# Mutating a minibinder against a bacterial MmcQ-like protein

The target is a bacterial MmcQ-like protein: MDIEEFRDYCLSLPLTEETTPFDETTLVYKIGGRMYACADMADFGWVAVKCDPDEALRLRERYPEVGEAWHFDKRHWNGIRTDGDLPEAFIREQIRNSYLLVVHRNVTPRSLRDEILRCIEKQGLSE

The starting minibinder is: MRIILAANEDGDIALIFEDGKFYVVVDADEELKEVTPEQARFYFDILSDDEDLEKEFEELLKAVQ

Here is the predicted structure of the unmutated complex.
């Protein structure tokens, strides 16, 4: 997966926002004001995504390209190599799962979360 | 009064609120670097998933903005 494919996929997710909070090279993708993915555009080789803590450990044990996200909370964030042998579909699945996790777990108030979930249903976010 | 809003498990990065402003401490040198509310949200999101701390952070964001 290259940087353009990564950006295109994130931007395809309903109501997603692309931000650069520090400089033009640190890409942060948000839903409902909450981050679900982060990457360095200038040195693109991995992405940070949120993950259920138990699933994060299982993925790191199974896939050498999945590890801790440097400086992030290691229990909830995975770093995923984009320049390894992982299929693009696998990486997209991790991004989608992070997006949905953040919507369900972190987005407040409930009215905003329900609005986002309605948009997700209308757009058929299942693949 | 200084409020520690979030820190990573190793304690080498912390998000702090003091005197109406947000700061980040990086590394053991303990230098406080002032950050914007948007940058503070970034650091909170990467450092914490605690609901009680998030409620406190949200209240401080509203008070600053």
């Amino acid at each position: 997966m290259d940087i353009e494919e990564f950006r295109d996929y994130c931007l395809s997710l309903p109501l997603t926002e692309e931000t650069t909070p520090f400089d033009e090279t640190t890409l942060v993708y948000k839903i409902g004001g909450r981050m679900y993915a982060c990457a360095d555009m200038a040195d693109f080789g991995w992405v940070a995504v949120k993950c259920d803590p138990d699933e994060a450990l299982r993925l790191r044990e199974r896939y050498p390209e999945v590890g801790e996200a440097w400086h992030f909370d290691k229990r909830h964030w995975n770093g995923i190599r984009t320049d390894g042998d992982l299929p693009e579909a696998f990486i997209r699945e991790q991004i989608r799962n992070s997006y949905l996790l953040v919507v369900h777990r972190n987005v407040t108030p409930r009215s905003l979360r329900d609005e986002i979930l309605r948009c997700i249903e209308k757009q058929g976010l299942s693949e | 009064m200084r409020i520690i809003l979030a820190a990573n498990e190793d304690g080498d990065i912390a998000l702090i609120f003091e005197d109406g402003k947000f700061y980040v401490v990086v590394d053991a040198d303990e230098e406080l670097k002032e950050v914007t509310p948007e940058q503070a949200r970034f650091y909170f999101d990467i450092l914490s998933d605690d609901e009680d701390l998030e409620k406190e952070f949200e209240e401080l964001l509203k008070a600053v903005q």

Nothing here comes from an assay: all structures and effects on binding are a model's predictions.

## The binder's helices and the loop at position 9

In the Y43K+F44M+D45L+E54L mutant, predicted binding is far weaker than in the starting design, which serves as the reference until a mutant improves on it. In the reference, binder Tyr43 rests against target Phe22, and binder Asp45 and Glu54 form salt bridges with target Arg34. Asp45 also hydrogen-bonds to the backbone of target Met35, while binder Phe44 has no steady contact. The mutant cannot be placed reliably on the target. Removing both acids and the tyrosine ring is a plausible cause, but their shares cannot be separated.

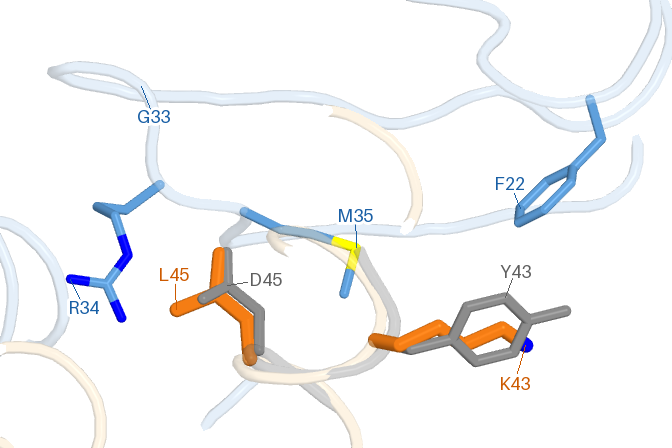
D45L and Y43K are laid onto the reference pose near target Phe22, Arg34 and Met35, with old side chains gray, new ones orange and target residues blue. Throughout, dashed lines are the polar contacts of just the one model drawn; only those that persist from model to model count as bonds in the text.

The E9N mutant brings no predicted gain and no loss. Binder Glu9 pairs with target Arg75 but also lies near the like charge of target Asp73. Neutral asparagine only grazes Arg75, so an attraction and a repulsion may be disappearing together.

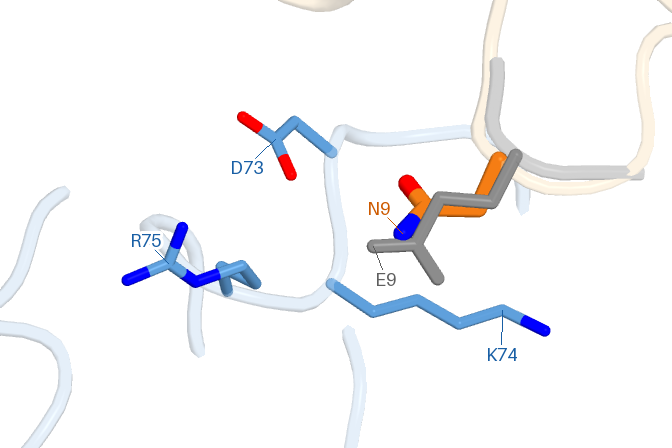
E9N is shown with target Asp73, Lys74 and Arg75.

With the reference as the baseline, I46A raises predicted affinity, and this mutant becomes the reference. In the binder's first helix, Ala46 gives up isoleucine's contact with target Met35 but keeps the packing on target Phe72 and the backbone hydrogen bond with target Asp73. Binder Gln39, Phe42 and Asp45 gain packing against target Pro21, Phe72 and Arg34, respectively. The smaller side chain probably lets the whole helix settle more snugly.

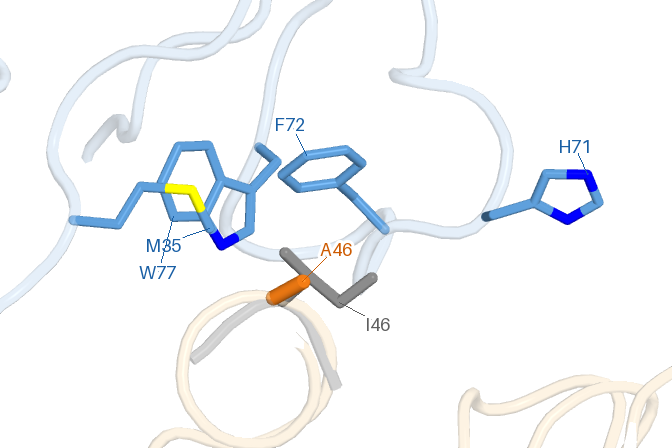
I46A is shown with target Met35, His71, Phe72 and Trp77.

Carrying E54R, the binder forms a modelled interaction that matches that of the reference, and the mutation is not kept. A salt bridge from the second helix to target Arg34 gives way to packing between like charges, and binder Arg41 and Asp45 stop packing on Arg34. Binder Glu51 takes over the bridge and hydrogen-bonds to target Asn106, which may compensate.

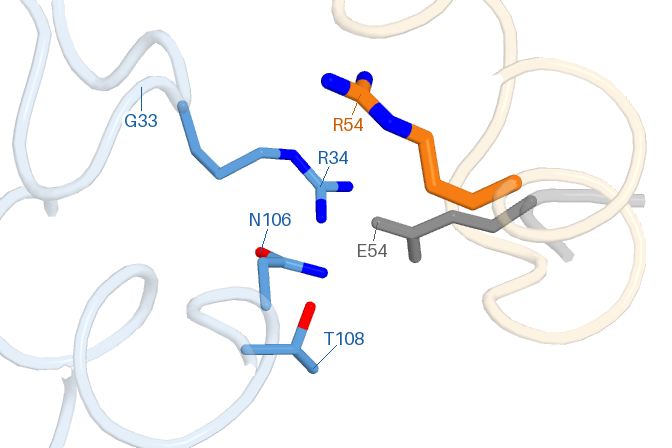
E54R is shown with target Arg34, Asn106 and Thr108.

With E9L+R41K+L47F+E54D, the binder is predicted to underperform the reference. Binder Leu9 packs on target Lys74 and Arg75, Phe47 remains peripheral, and Asp54 preserves the bridge to target Arg34. Binder Lys41, however, loses arginine's packing on Arg34. That loss may outweigh a new hydrogen bond from binder Glu58 to target Thr108, though this mutant does not isolate it.

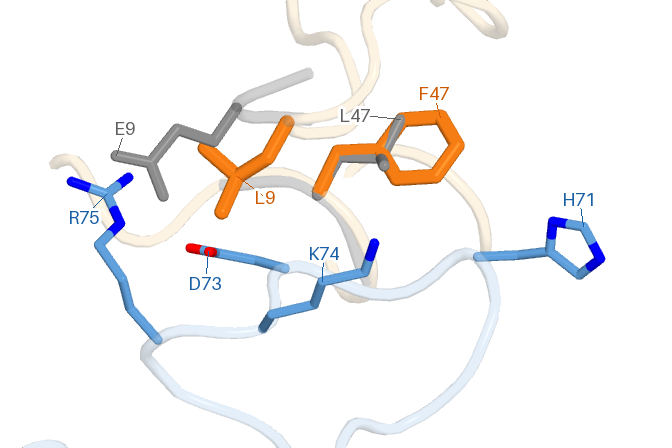
E9L and L47F are shown with target His71, Asp73, Lys74 and Arg75.

## The target's hydrophobic patch and His71

In the F42M mutant, computed binding is weaker than in the reference. Binder Phe42 reaches from the first helix to target Phe22, Val28, Met35, Cys38 and Phe72. Methionine lies instead against target Pro21, Phe22 and Lys30, and binder Glu38 and Gln39 lose their packing. Being hydrophobic seems insufficient here: the broad, rigid ring apparently fills the patch in a way a flexible chain does not.

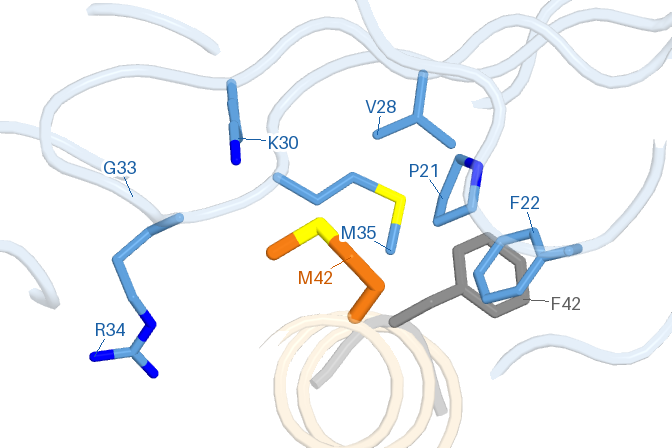
F42M is shown with target Pro21, Phe22, Val28, Lys30 and Met35.

The D12S+I13V+A14V+E56L mutant is a keeper, predicted to bind better, and becomes the reference. On the binder's second strand, Val13 packs against target His71, which isoleucine only brushed, and neighboring Ser12 now touches it lightly. Binder Val14 and Leu56 make no steady target contact. A closer fit at His71 could explain the gain, as could effects within the binder's fold.

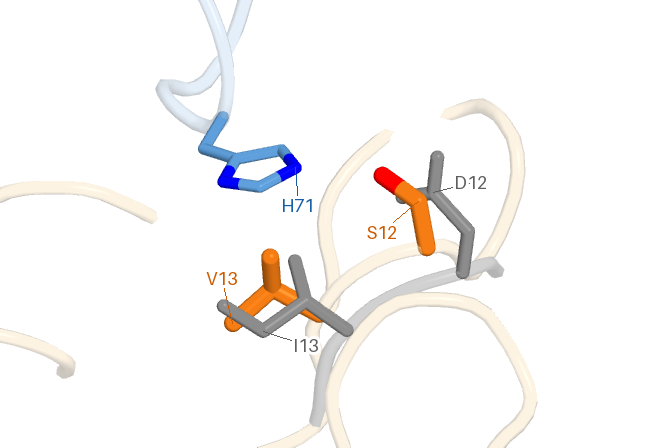
I13V and D12S are shown with target His71.

Against this baseline, V26L leaves predicted affinity about where it was and is set aside. Val26, on the binder's third strand, only skims target His71, and leucine makes no lasting contact, so there seems to be little at stake.

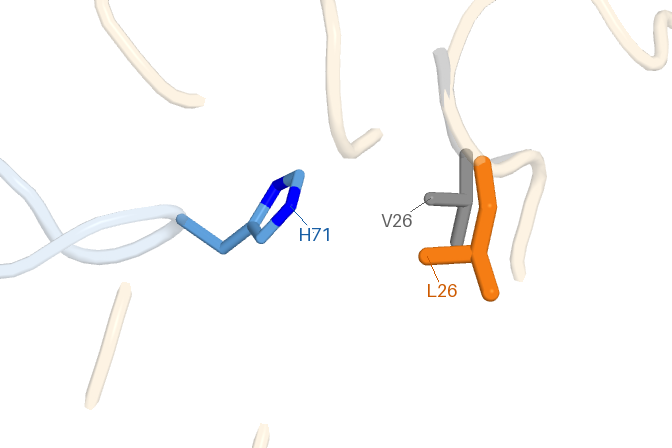
V26L is shown with target His71.

Carrying E38Y+F42M+D45N+D49T, the binder is expected to interact far more weakly than the reference. No reliable pose emerges, so only the old contacts can be read. F42M is already unfavorable alone. The mutant also removes the charges through which binder Asp45 pairs with target Arg34, and binder Asp49 with target Lys50 and Arg105, probably deepening the loss.

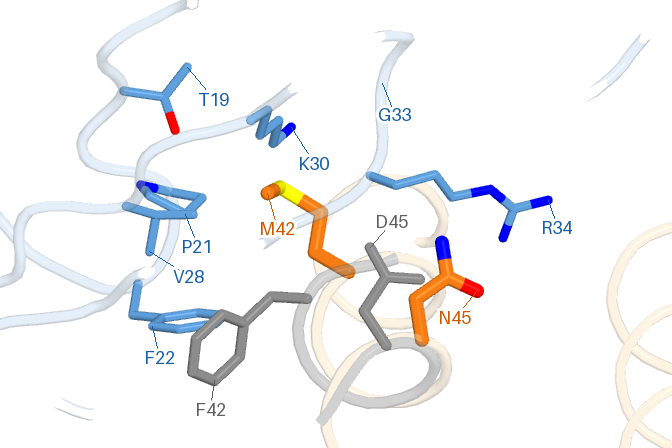
F42M and D45N are shown with target Phe22, Val28, Lys30 and Arg34.

With N8D+V35I+F42A+D45E, the binder falls far short of the reference in the predictions. Binder Ala42 reaches only target Pro21 and Phe22, the pose shifts, and binder Asp49 loses its bridge to target Lys50. Binder Glu45 retains aspartate's polar contacts, Asp8 hydrogen-bonds to target His71, and Ile35 stays off the interface. The vacated hydrophobic patch is a likely cause, though not an isolated one.

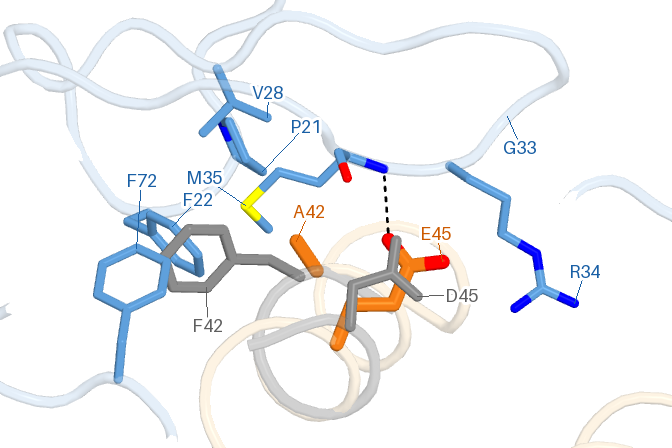
D45E and F42A are shown with target Phe22, Val28, Arg34, Met35 and Phe72.

## The second helix and target Arg105 and Thr108

In the G20E+Y23F+E51D+E58Q mutant, predicted binding is far stronger than in the reference, and all four mutations are carried forward. The binder's second helix gains a salt bridge from Asp51 to target Arg105 and a hydrogen bond from Gln58 to target Thr108, where the glutamates had no steady partners. Binder Glu9 also gains a hydrogen bond to the backbone of target Lys74. Binder Glu20 and Phe23 do not engage the target, so the added polar contacts are the most visible explanation, without any one mutation earning the credit.

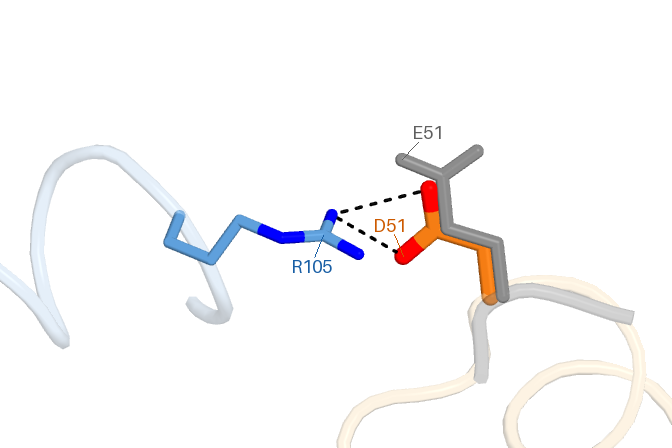
E51D is shown with target Arg105.

The S12D+V13I+D51E+Q58E mutant is one to drop, as it is predicted to bind worse. Restoring these starting residues removes the links to target Arg105 and Thr108. Binder Ile13 still packs on target His71, but binder Asp27 loses a hydrogen bond to that histidine, and Glu9 lets go of target Lys74. These contacts appear to matter collectively.

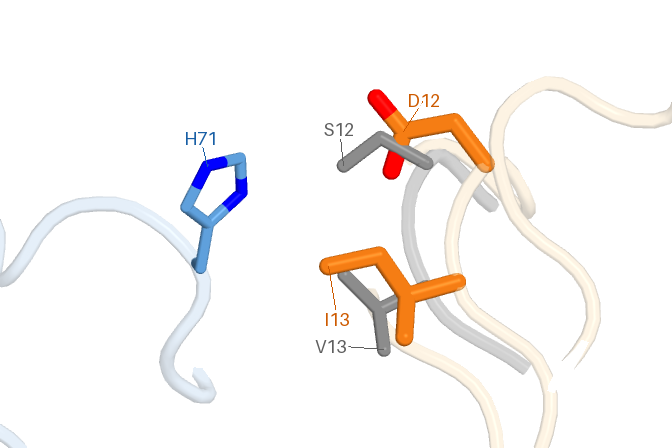
V13I and S12D are shown with target His71.

Relative to the reference, F23Y+F44M+D51E+D52E keeps computed affinity at baseline and is not adopted. None of the new side chains holds the target, and target Arg105 loses both its salt bridge with binder Asp51 and its hydrogen bond with the backbone of binder Asp49. The Asp51 bridge therefore looks dispensable here, and unlikely to account alone for the earlier large gain.

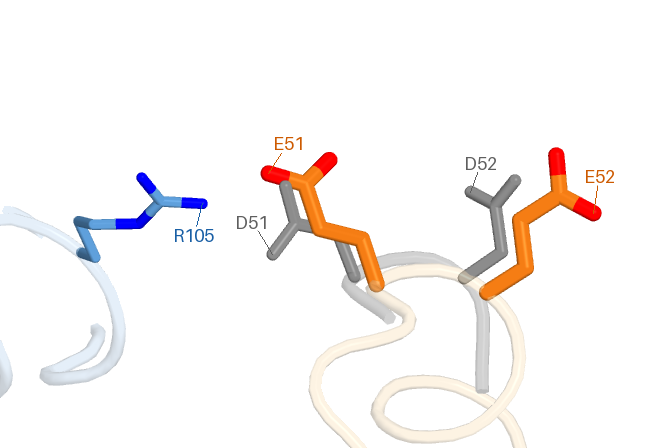
D51E and D52E are shown with target Arg105.

## Along the first helix

Carrying R41W, the binder forms a far weaker predicted interaction than the reference. Tryptophan removes a like charge beside target Arg34, still packs on it, and hydrogen-bonds to the backbone of target Gly33. Elsewhere, though, the backbone of binder Asp45 loses its hydrogen bond to target Trp77, and binder Glu9 releases target Lys74. The bulky ring may improve its own surroundings while unsettling the wider interface.

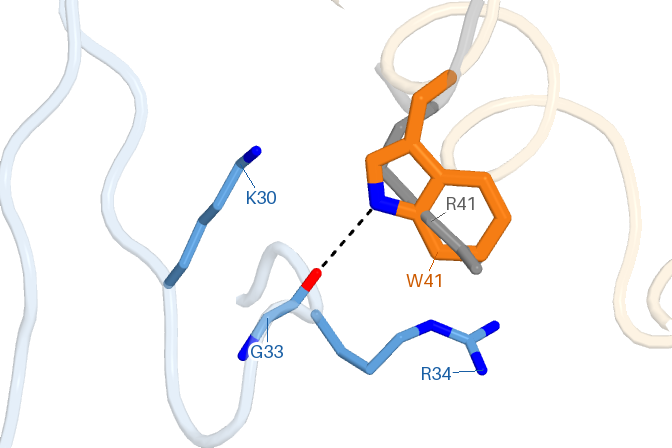
R41W is shown with target Lys30, Gly33 and Arg34.

With E38F, the modelled binder performs like the reference, which stays in place. Binder Phe38 keeps glutamate's contact with target Pro21 and adds target Thr19. Extra packing at this edge of the site seems to be worth little.

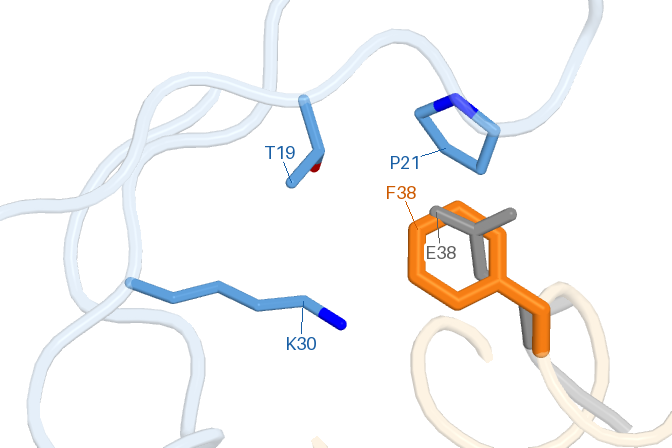
E38F is shown with target Thr19, Pro21 and Lys30.

In the E38Y+F42I+Y43I+S48D mutant, binding is predicted to be far weaker than in the reference. There is no trustworthy pose to inspect. Binder position 38 tolerates a ring and Ser48 has no steady contact, so suspicion falls on removing the aromatic Phe42 and Tyr43, both of which lie against target Phe22.

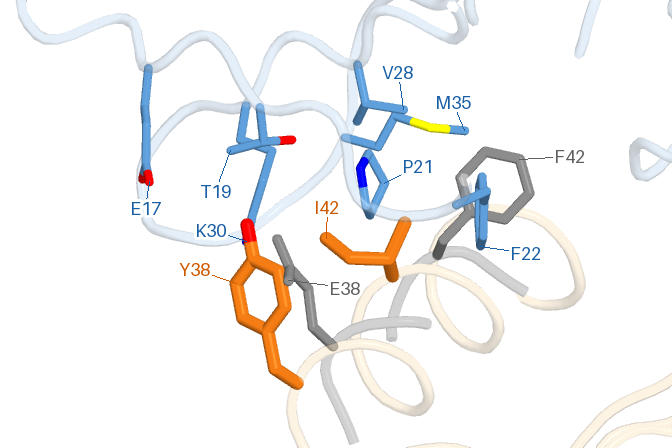
F42I and E38Y are shown with target Thr19, Pro21, Phe22, Val28 and Met35.

The R41H mutant is dropped, since it is expected to bind worse. Binder His41 only grazes target Gly33 and Arg34, whereas arginine packs on Arg34 despite their shared charge. Arginines can stack through their flat ends, and this position may need a reach and shape that histidine, lysine and tryptophan do not reproduce.

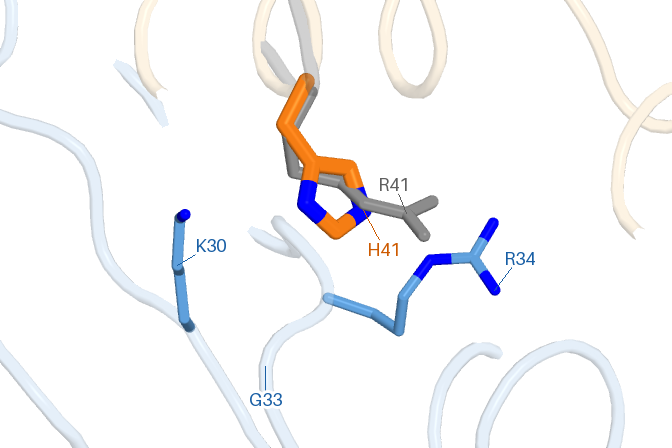
R41H is shown with target Lys30, Gly33 and Arg34.

## The target loop from His71 to Lys74

Compared with the reference, N8D+F44M+L47F+D51E greatly lowers predicted affinity. Binder Asp8 hydrogen-bonds to target His71 while binder Val13 and Asp27 lose hold of it, and Phe47 remains marginal. Binder Glu9 trades its hydrogen bond to the backbone of target Lys74 for a salt bridge, and the bridge to target Arg105 disappears. F44M and D51E were tolerated together earlier, which points toward N8D or L47F. A new acid near target Asp73 is one possible cause.

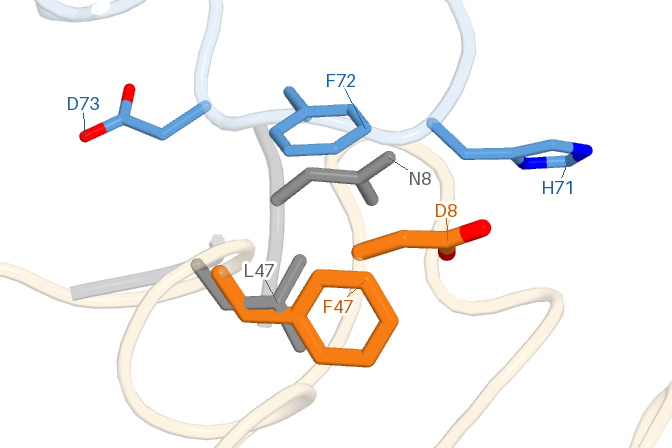
N8D and L47F are shown with target His71, Phe72 and Asp73.

Carrying L47W, the binder matches the reference in predicted binding, and the mutation is not kept. Binder Trp47 gains a hydrogen bond to the backbone of target His71, which leucine hardly reached. Binder Val13, Asp27 and Glu9 undergo the same contact changes as in the preceding mutant. Either the new bond compensates, or those changes do not explain that mutant's large loss.

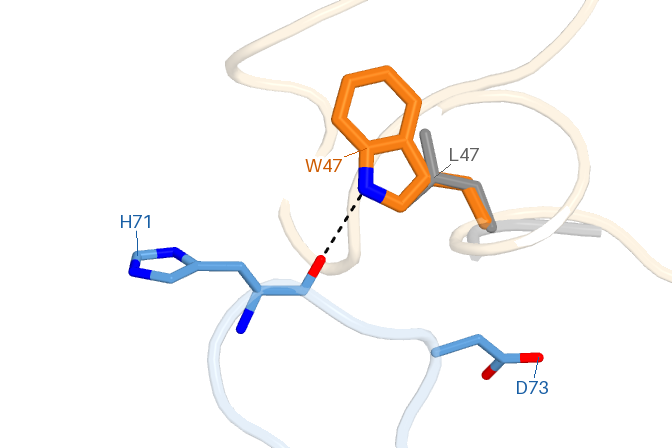
L47W is shown with target His71 and Asp73.

## The whole interface

The best design combines D12S+I13V+A14V+G20E+Y23F+I46A+E51D+E56L+E58Q. Its interface is confidently modelled, and it is predicted to bind far better than the start.

Its sequence is: MRIILAANEDGSVVLIFEDEKFFVVVDADEELKEVTPEQARFYFDALSDDDDLEKLFQELLKAVQ

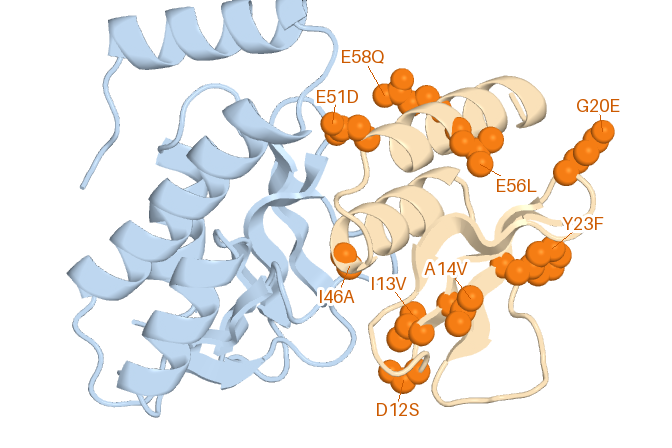
The final complex is shown with the target pale blue, the binder pale orange and the side chains that differ from the start as orange spheres.

The predictions favor a binder whose first helix sets Phe42 into the target's hydrophobic patch, with Gln39 and Tyr43 against target Phe22 and a small alanine at position 46 beside target Phe72. Around this center they favor acids facing the target's bases: binder Asp45 at target Arg34, and binder Asp49 at target Lys50 and Arg105, although neither is mutated alone. Arginine is the preferred residue among those tried at binder position 41.

At the margins, the favored combinations place binder Val13 on target His71 and the polar Asp51 and Gln58 toward target Arg105 and Thr108. Binder positions 9, 26, 38, 47 and 54 each accept a single substitution without benefit. The predictions argue against replacing the ring at 42, exchanging Arg41 for a ring, and combinations that neutralize the central acids or put an acid at position 8. They favor keeping the first helix well seated over adding a local contact that disturbs it.